Target, a rhodanese domain-containing protein: MGFKALLGRANTEIETISVDDAKDHLASKDVLFIDVRETQEVQNTGGLPGHVHVPRGFLEFIADPESPMHKPELSSGKRLVLYCASGGRSALAAKTLQDMGITDVCHIAGGYTAWVESGGPTE

Starting nanobody (VHH), numbered sequentially along the chain: EVQLVESGGGLVQPGGSLTLSCAASGFTFSIYGMAWYRQAPGKKRELVAFIRRDGVKGYMDSVKGRFTISRDNAKNSVYLQMNSLRAEDTAVYYCAAKGSLRSRFSWGQGTLVTVSS

Folding the sequences together gives this model.
Amino acid sequence: MGFKALLGRANTEIETISVDDAKDHLASKDVLFIDVRETQEVQNTGGLPGHVHVPRGFLEFIADPESPMHKPELSSGKRLVLYCASGGRSALAAKTLQDMGITDVCHIAGGYTAWVESGGPTE
Amino acid sequence: EVQLVESGGGLVQPGGSLTLSCAASGFTFSIYGMAWYRQAPGKKRELVAFIRRDGVKGYMDSVKGRFTISRDNAKNSVYLQMNSLRAEDTAVYYCAAKGSLRSRFSWGQGTLVTVSS
């Protein structure tokens, strides 16, 4: 099974929101933006205002309350809005969280690239 | 009932400055996120700047460095300082309030800003 099949499965099951919908979440404290990019990517470009950085490779361990790596923010009851550079990694990440039972999760279509192209706020 | 009243709009020359104010009533202001949106003729309403109840704030790229959002919880007010104004900033500016993730924005009636020589 290749990456296209994995993305196809994820995209049929996960919630995807537009950049415009994500902008409407910016004022809400009940949303947590999760940047799943690599550390170097975030250092090079910044991220969405108020984001928490959770590299894709550590996602399962950071999100699981039983893991010693768990970040309590991810189990605080906020809606998790994931993004990566272009939407691929974040789609797979959202599917993974859903399979773990974390269901109030979505991701941003087109990722950080689309956000910046739209002129969205960054930090 | 939520009420938001914008003021401070007007006619200004390019390069000029204006301060918009939004007075809020009918809700516990300190727990709401606040934003400024604007709508130019023939365009959809767009975000300009936001400020959350925890102090996180941000700006659309088109206004970053020129506009500053702030809030004063003691006065139930949010402000937009607009500097170095350009013709493309001409719009009706709306104050917006958001109390929870799934609530709709509450909107003011708007204040017109015209940037023209």
């Amino acid at each position: 099974m290749g990456f296209k099949a994995l993305l196809g499965r994820a995209n049929t099951e996960i919630e995807t929101i537009s950049v415009d919908d994500a902008k409407d979440h910016l004022a809400s404290k009940d949303v947590l933006f999760i940047d799943v990019r690599e550390t170097q990517e975030v250092q090079n470009t910044g991220g969405l205002p108020g984001h928490v950085h959770v590299p894709r490779g550590f996602l399962e361990f950071i999100a699981d309350p039983e893991s010693p790596m768990h970040k309590p923010e991810l189990s605080s009851g906020k809606r998790l809005v994931l993004y990566c550079a272009s939407g691929g990694r974040s789609a797979l990440a959202a599917k993974t969280l859903q399979d773990m039972g974390i269901t109030d999760v979505c991701h941003i279509a087109g990722g950080y690239t689309a956000w910046v192209e739209s002129g969205g706020p960054t930090e | 009932e939520v009420q938001l009243v914008e003021s401070g709009g007007g006619l200004v020359q390019p390069g000029g400055s204006l301060t918009l104010s939004c007075a809020a009533s009918g809700f516990t202001f300190s727990i709401y996120g606040m934003a400024w949106y604007r709508q130019a003729p023939g365009k959809k309403r767009e975000l300009v700047a936001f400020i959350r109840r925890d102090g996180v704030k941000g700006y659309m790229d088109s206004v970053k460095g020129r506009f500053t959002i702030s809030r004063d919880n003691a006065k139930n007010s949010v402000y937009l300082q607009m500097n170095s104004l350009r013709a493309e900033d001409t719009a009706v500016y709306y104050c917006a309030a958001k109390g929870s993730l799934r609530s709709r924005f509450s909107w003011g009636q708007g204040t017109l800003v015209t940037v023209s020589s």

All structures and binding outcomes here are predictions from modeling, not measurements.

## Variant 1: Gly33Ala

Problem: Binder Gly33, in CDR1, grazes target Ala27. How does alanine compare with the starting design, the first reference?

Solution: It brings a large predicted loss. The complex cannot be modeled reliably, which suggests that even a methyl group crowds this spot, or that the backbone needs glycine's flexibility.

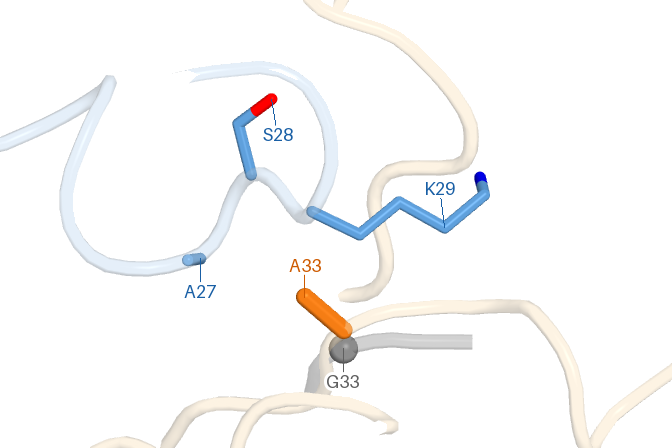
Gly33Ala near target Ala27, Ser28 and Lys29, with the old residue gray, the new one orange and the target blue. These views use one predicted model apiece and draw its polar contacts as dashes; only those that persist from model to model count as bonds in the text.

## Variant 2: Ser100Val

Problem: In the binder's CDR3, Ser100 lightly contacts target Ser28 and Asp30. What does valine do?

Solution: The predicted loss is large. Val100 rests against target Lys29, but binder Asp54 loses that lysine, and binder Leu101 leaves target His25 and Val31. The branched side chain may displace the loop.

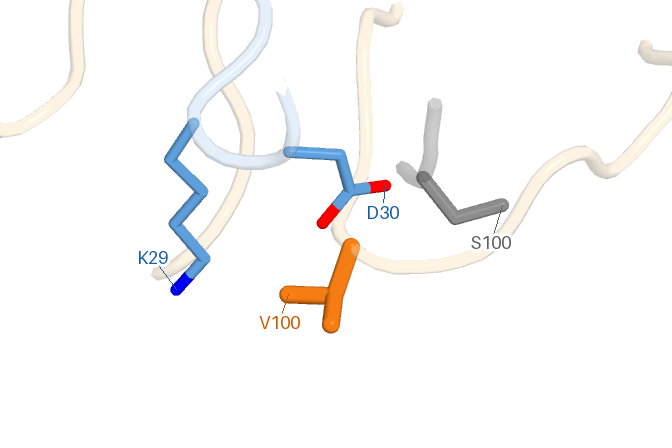
Ser100Val beside target Lys29 and Asp30.

## Variant 3: Gly33Met

Problem: How does flexible methionine fare in place of binder Gly33, next to target Ala27?

Solution: A large predicted loss follows, with no dependable binding geometry. Side-chain flexibility apparently cannot make up for the added bulk.

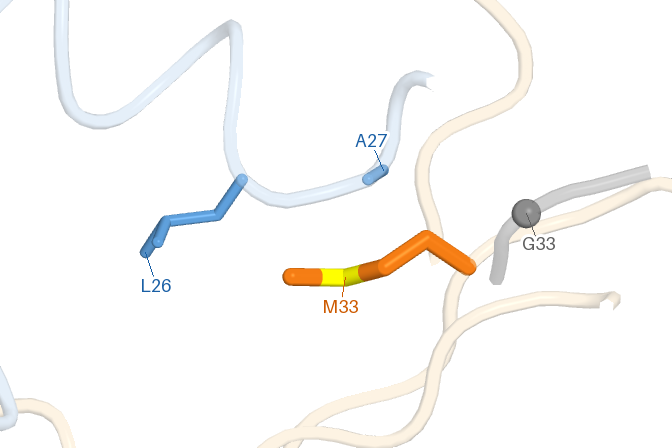
Gly33Met with target Leu26 and Ala27.

## Variant 4: Phe50Leu

Problem: Binder Phe50, in CDR2, lies against target Leu26, Ala27, Pro49 and Pro121. What happens with leucine?

Solution: This substitution gives a large predicted loss and leaves the binder's placement uncertain. Leucine is also hydrophobic, but probably cannot span this patch as the broad ring does.

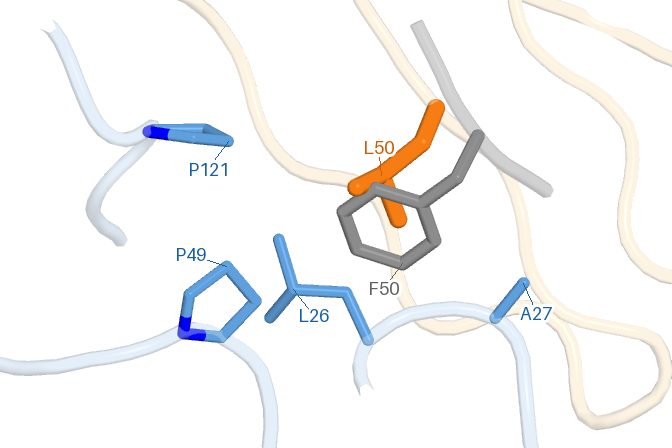
Phe50Leu among target Leu26, Ala27, Pro49 and Pro121.

## Variant 5: Gly33Leu

Problem: Leucine replaces binder Gly33, which just reaches target Ala27. What is the effect?

Solution: The result is a large predicted loss. No trustworthy contacts emerge, but the outcome fits a position with little room for a side chain.

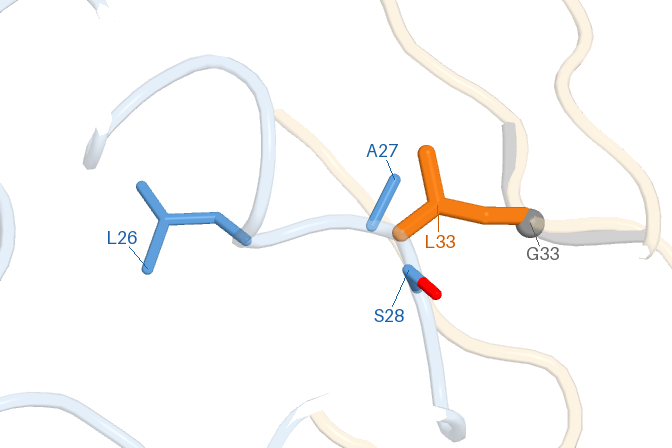
Gly33Leu overlaid on the reference pose, near target Leu26, Ala27 and Ser28.

## Variant 6: Gly58Glu

Problem: Binder Gly58, in CDR2, brushes target Pro121. How does glutamate compare?

Solution: Glutamate causes a large predicted loss, and the model finds no convincing arrangement. Size, charge or altered backbone preferences could be responsible.

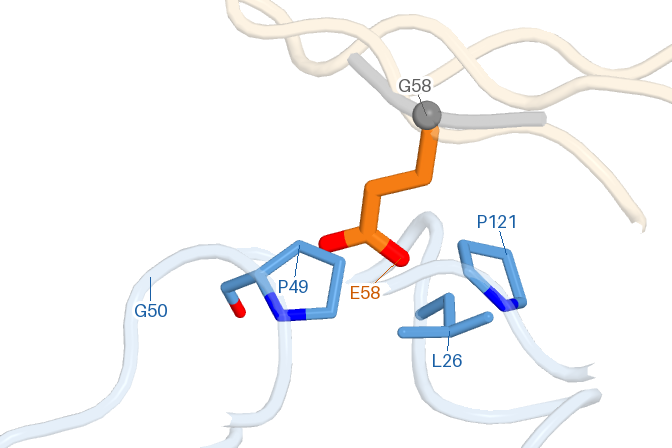
Gly58Glu overlaid on the reference pose, near target Leu26, Pro49, Gly50 and Pro121.

## Variant 7: Arg53Gln

Problem: Binder Arg53, in CDR2, leans on target Lys29 and forms a salt bridge with Asp30. What does neutral glutamine do?

Solution: It yields a predicted gain and becomes the reference. Gln53 keeps the Lys29 contact without the salt bridge, while binder Asp54 and Leu101 lose their packing against target Lys29 and Val31, respectively. These losses do not explain the gain, though removing a positive charge beside Lys29 may help.

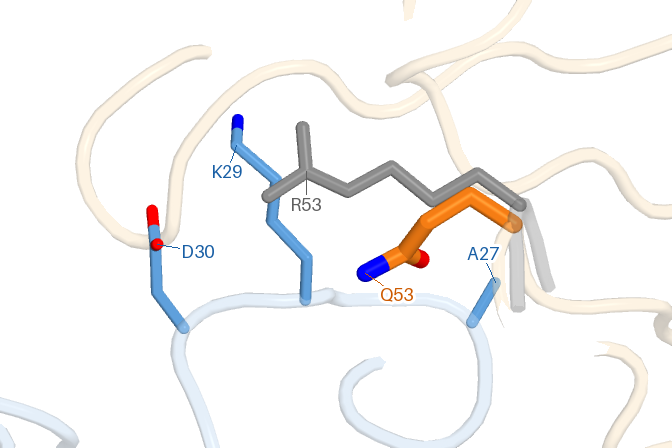
Arg53Gln with target Ala27, Lys29 and Asp30.

## Variant 8: Gly33Met

Problem: With Gln53 in place, binder Gly33 still skims target Ala27. How does methionine fare in this background?

Solution: Again the predicted loss is large, and the docking is unresolved. The CDR2 substitution does not seem to relax the constraint on position 33.

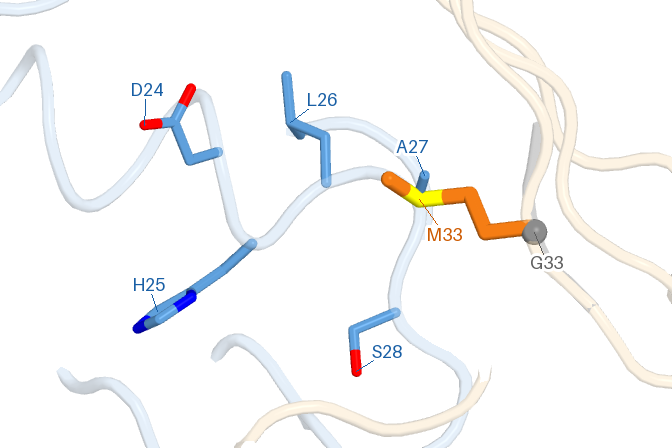
Gly33Met superimposed on the reference pose, along target Asp24 through Ser28.

## Variant 9: Arg52Leu

Problem: Binder Arg52, in CDR2, contacts target Leu26 and Ala27 and sits near the like-charged Lys78. What follows from substituting leucine?

Solution: A large predicted loss results, without a reliable model of the complex. Arginine's reach and polar tip probably matter more than any repulsion from Lys78.

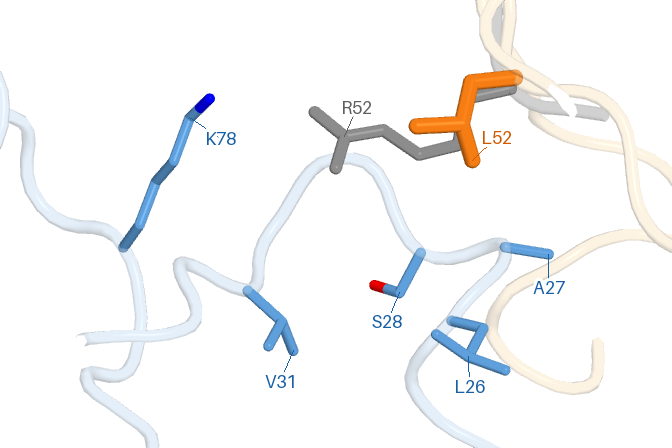
Arg52Leu superimposed on the reference pose, near target Leu26, Ala27, Ser28, Val31 and Lys78.

## Variant 10: Gly58Met

Problem: Binder Gly58 makes only glancing contact with target Pro121. How does uncharged methionine do?

Solution: It produces a large predicted loss and no settled orientation. Charge alone is therefore unlikely to explain the glutamate result.

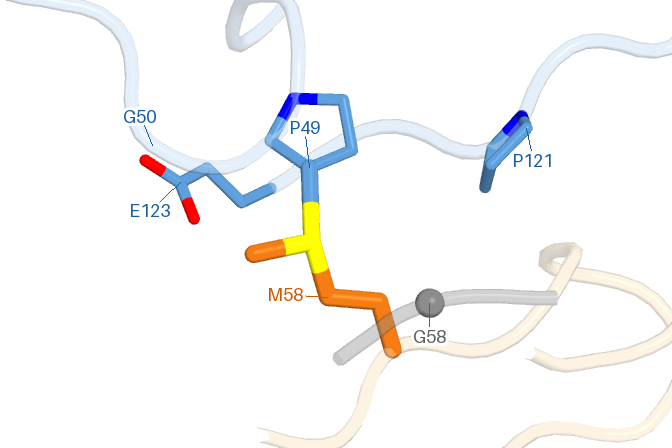
Gly58Met with target Pro49, Gly50, Pro121 and Glu123.

## Variant 11: Phe105Lys

Problem: Binder Phe105, in CDR3, rests on target Asp24. What does lysine change?

Solution: Predicted binding is essentially unchanged, so the reference keeps phenylalanine. Lys105 forms a salt bridge with Asp24, and binder Leu101 regains target Val31. The new contacts may simply offset the ring's lost packing.

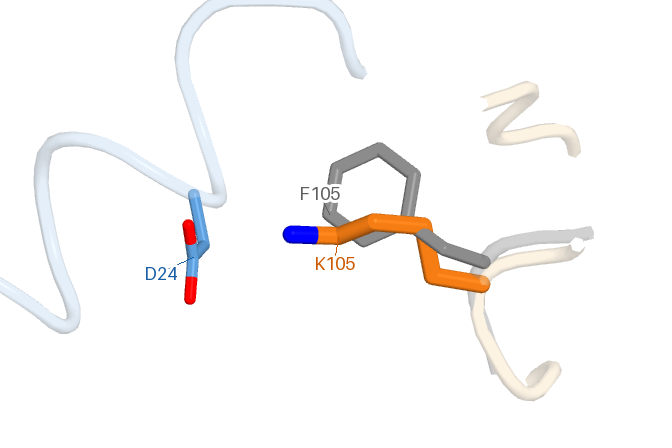
Phe105Lys beside target Asp24.

## Variant 12: Gly58Tyr

Problem: Aromatic rings often stack on proline. What happens when tyrosine replaces binder Gly58, at the edge of target Pro121?

Solution: The variant shows a large predicted loss, with a placement too uncertain to reveal any stacking. The ring probably needs more space than is available.

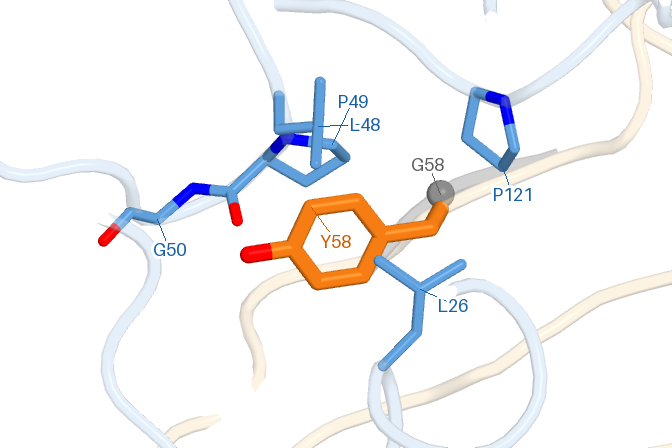
Gly58Tyr laid onto the reference pose, near target Leu26, Leu48, Pro49, Gly50 and Pro121.

## Variant 13: Gly58Leu

Problem: Binder Gly58 scarcely meets the nonpolar ring of target Pro121. How does leucine fare?

Solution: Leucine also incurs a large predicted loss, and its contacts cannot be assigned. Such different side chains faring alike points to a steric or backbone constraint.

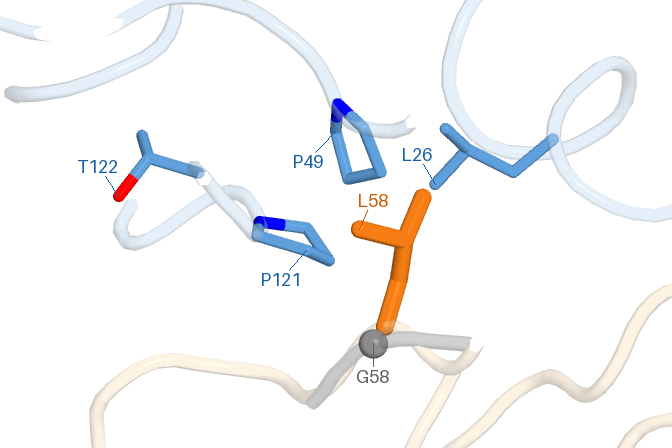
Gly58Leu laid onto the reference pose, near target Leu26, Pro49, Pro121 and Thr122.

## Variant 14: Val56Leu

Problem: Binder Val56, in CDR2, sits against target Pro49 and Gly50. What does the longer leucine do?

Solution: A predicted gain makes this the reference, carrying Arg53Gln/Val56Leu. Leu56 touches the same two residues, while binder Arg52 adds packing against target Ser28 and hydrogen bonds to the backbone of Ser28 and Val31. Leucine may seat CDR2 in a way that positions the arginine better.

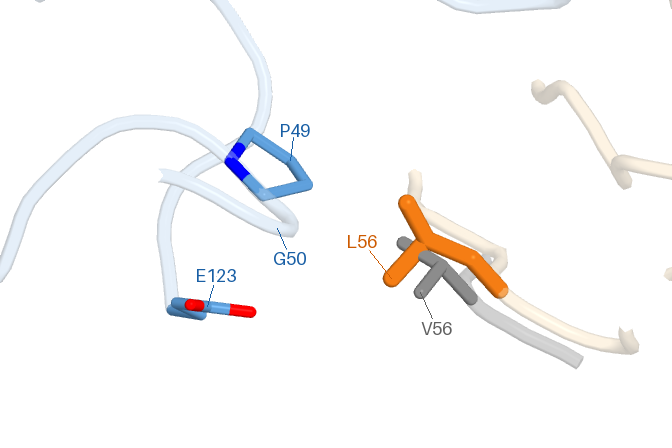
Val56Leu with target Pro49, Gly50 and Glu123.

## Variant 15: Gly58Tyr

Problem: With Leu56 nearby, binder Gly58 still grazes target Pro121. How does tyrosine compare now?

Solution: The predicted loss is again large, and no clear binding mode appears. Leu56 apparently opens no extra room here.

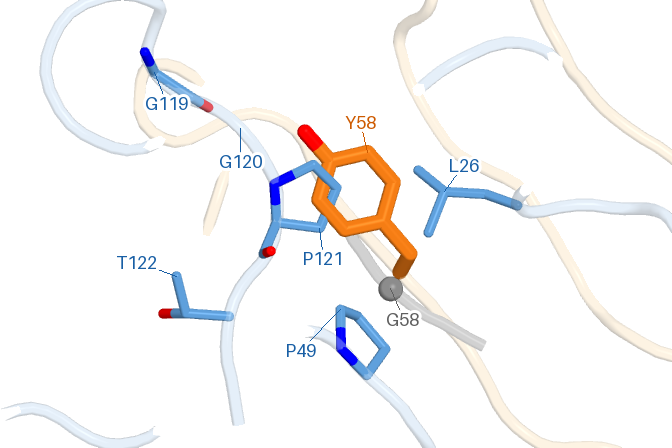
Gly58Tyr overlaid on the reference pose, near target Leu26, Pro49 and Gly119 through Thr122.

## Variant 16: Arg52Leu

Problem: Binder Arg52 now hydrogen-bonds to the backbone of target Leu26, Ser28 and Val31, and lies against Ala27 and Ser28. What does leucine do here?

Solution: It leads to a large predicted loss and a poorly defined complex. Leucine's side chain is shorter and cannot donate hydrogen bonds, which plausibly explains its result in both backgrounds.

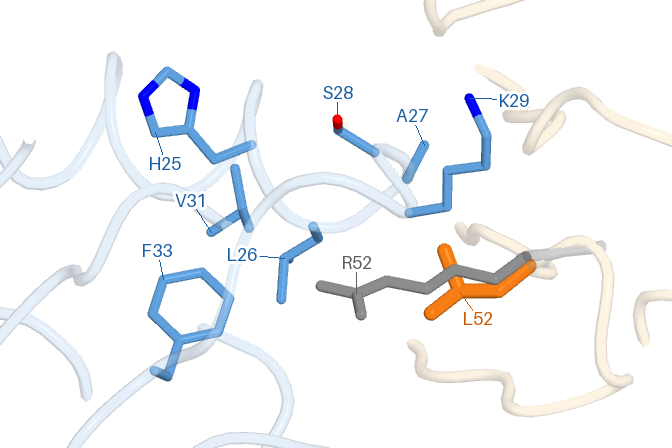
Arg52Leu overlaid on the reference pose, near target Leu26, Ala27, Ser28 and Val31.

## Variant 17: Leu101Tyr

Problem: Binder Leu101, in CDR3, contacts target His25, Val31 and Arg79, and its backbone hydrogen-bonds to Asp30. What happens with tyrosine?

Solution: Tyrosine gives a predicted gain and joins the reference. It keeps those contacts, adds packing against target Asp30 and Asp104, and hydrogen-bonds to Asp104. Binder Ser100 gains a hydrogen bond to target Asp30, while binder Lys98 trades contact with target Ser28 for a hydrogen bond to the Asp24 backbone. A ring with a polar tip likely suits this partly nonpolar, partly charged patch.

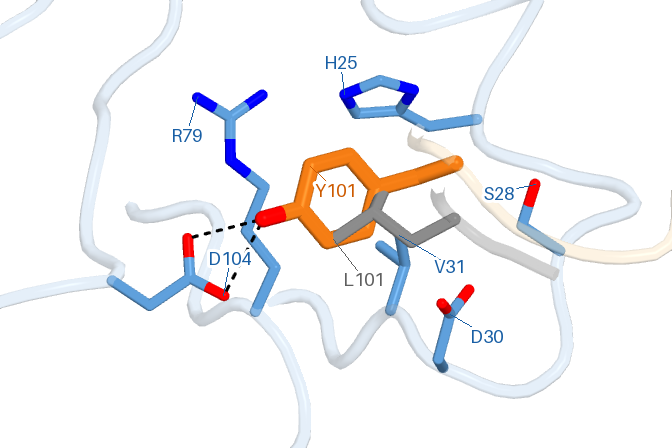
Leu101Tyr among target His25, Ser28, Asp30, Val31, Arg79 and Asp104.

## What the predictions favor

The best design, Arg53Gln/Val56Leu/Leu101Tyr, shows a large predicted gain over the start and a confidently modeled interface.

Its sequence: EVQLVESGGGLVQPGGSLTLSCAASGFTFSIYGMAWYRQAPGKKRELVAFIRQDGLKGYMDSVKGRFTISRDNAKNSVYLQMNSLRAEDTAVYYCAAKGSYRSRFSWGQGTLVTVSS

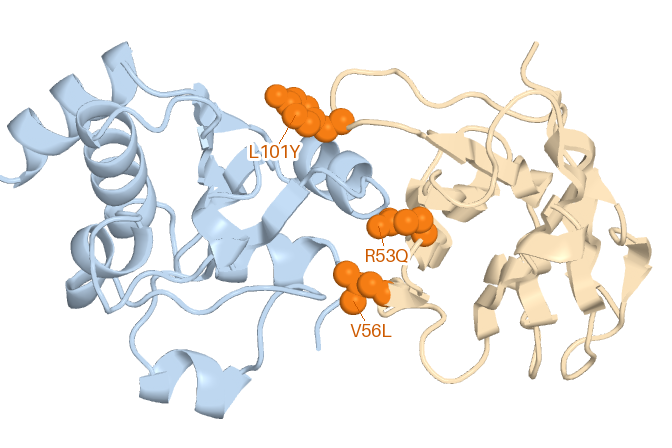
The final complex, with the target pale blue, the binder pale orange and the Arg53Gln/Val56Leu/Leu101Tyr side chains as orange spheres.

In the binder's CDR2, the predictions favor aromatic Phe50 over the target's Leu26, Ala27, Pro49 and Pro121 patch, leucine at 56 beside target Pro49, and Arg52 donating hydrogen bonds to the target backbone. Neutral glutamine is preferred to arginine at 53. In CDR3, they favor tyrosine at 101, reaching target Asp104, and small, polar serine at 100, while position 105 accepts phenylalanine or lysine.

The binder's framework also makes modeled contacts, though no variant tests them. These include Tyr37 with target Asp24, Lys44 with target Asp20, and Met60 and Asp61 with target Gly119.

The predictions argue against adding side chains at binder Gly33 or Gly58, replacing Phe50 or Arg52 with leucine, or placing valine at 100. Overall, this surface appears to reward close fit and well-placed hydrogen bonds more than extra salt bridges.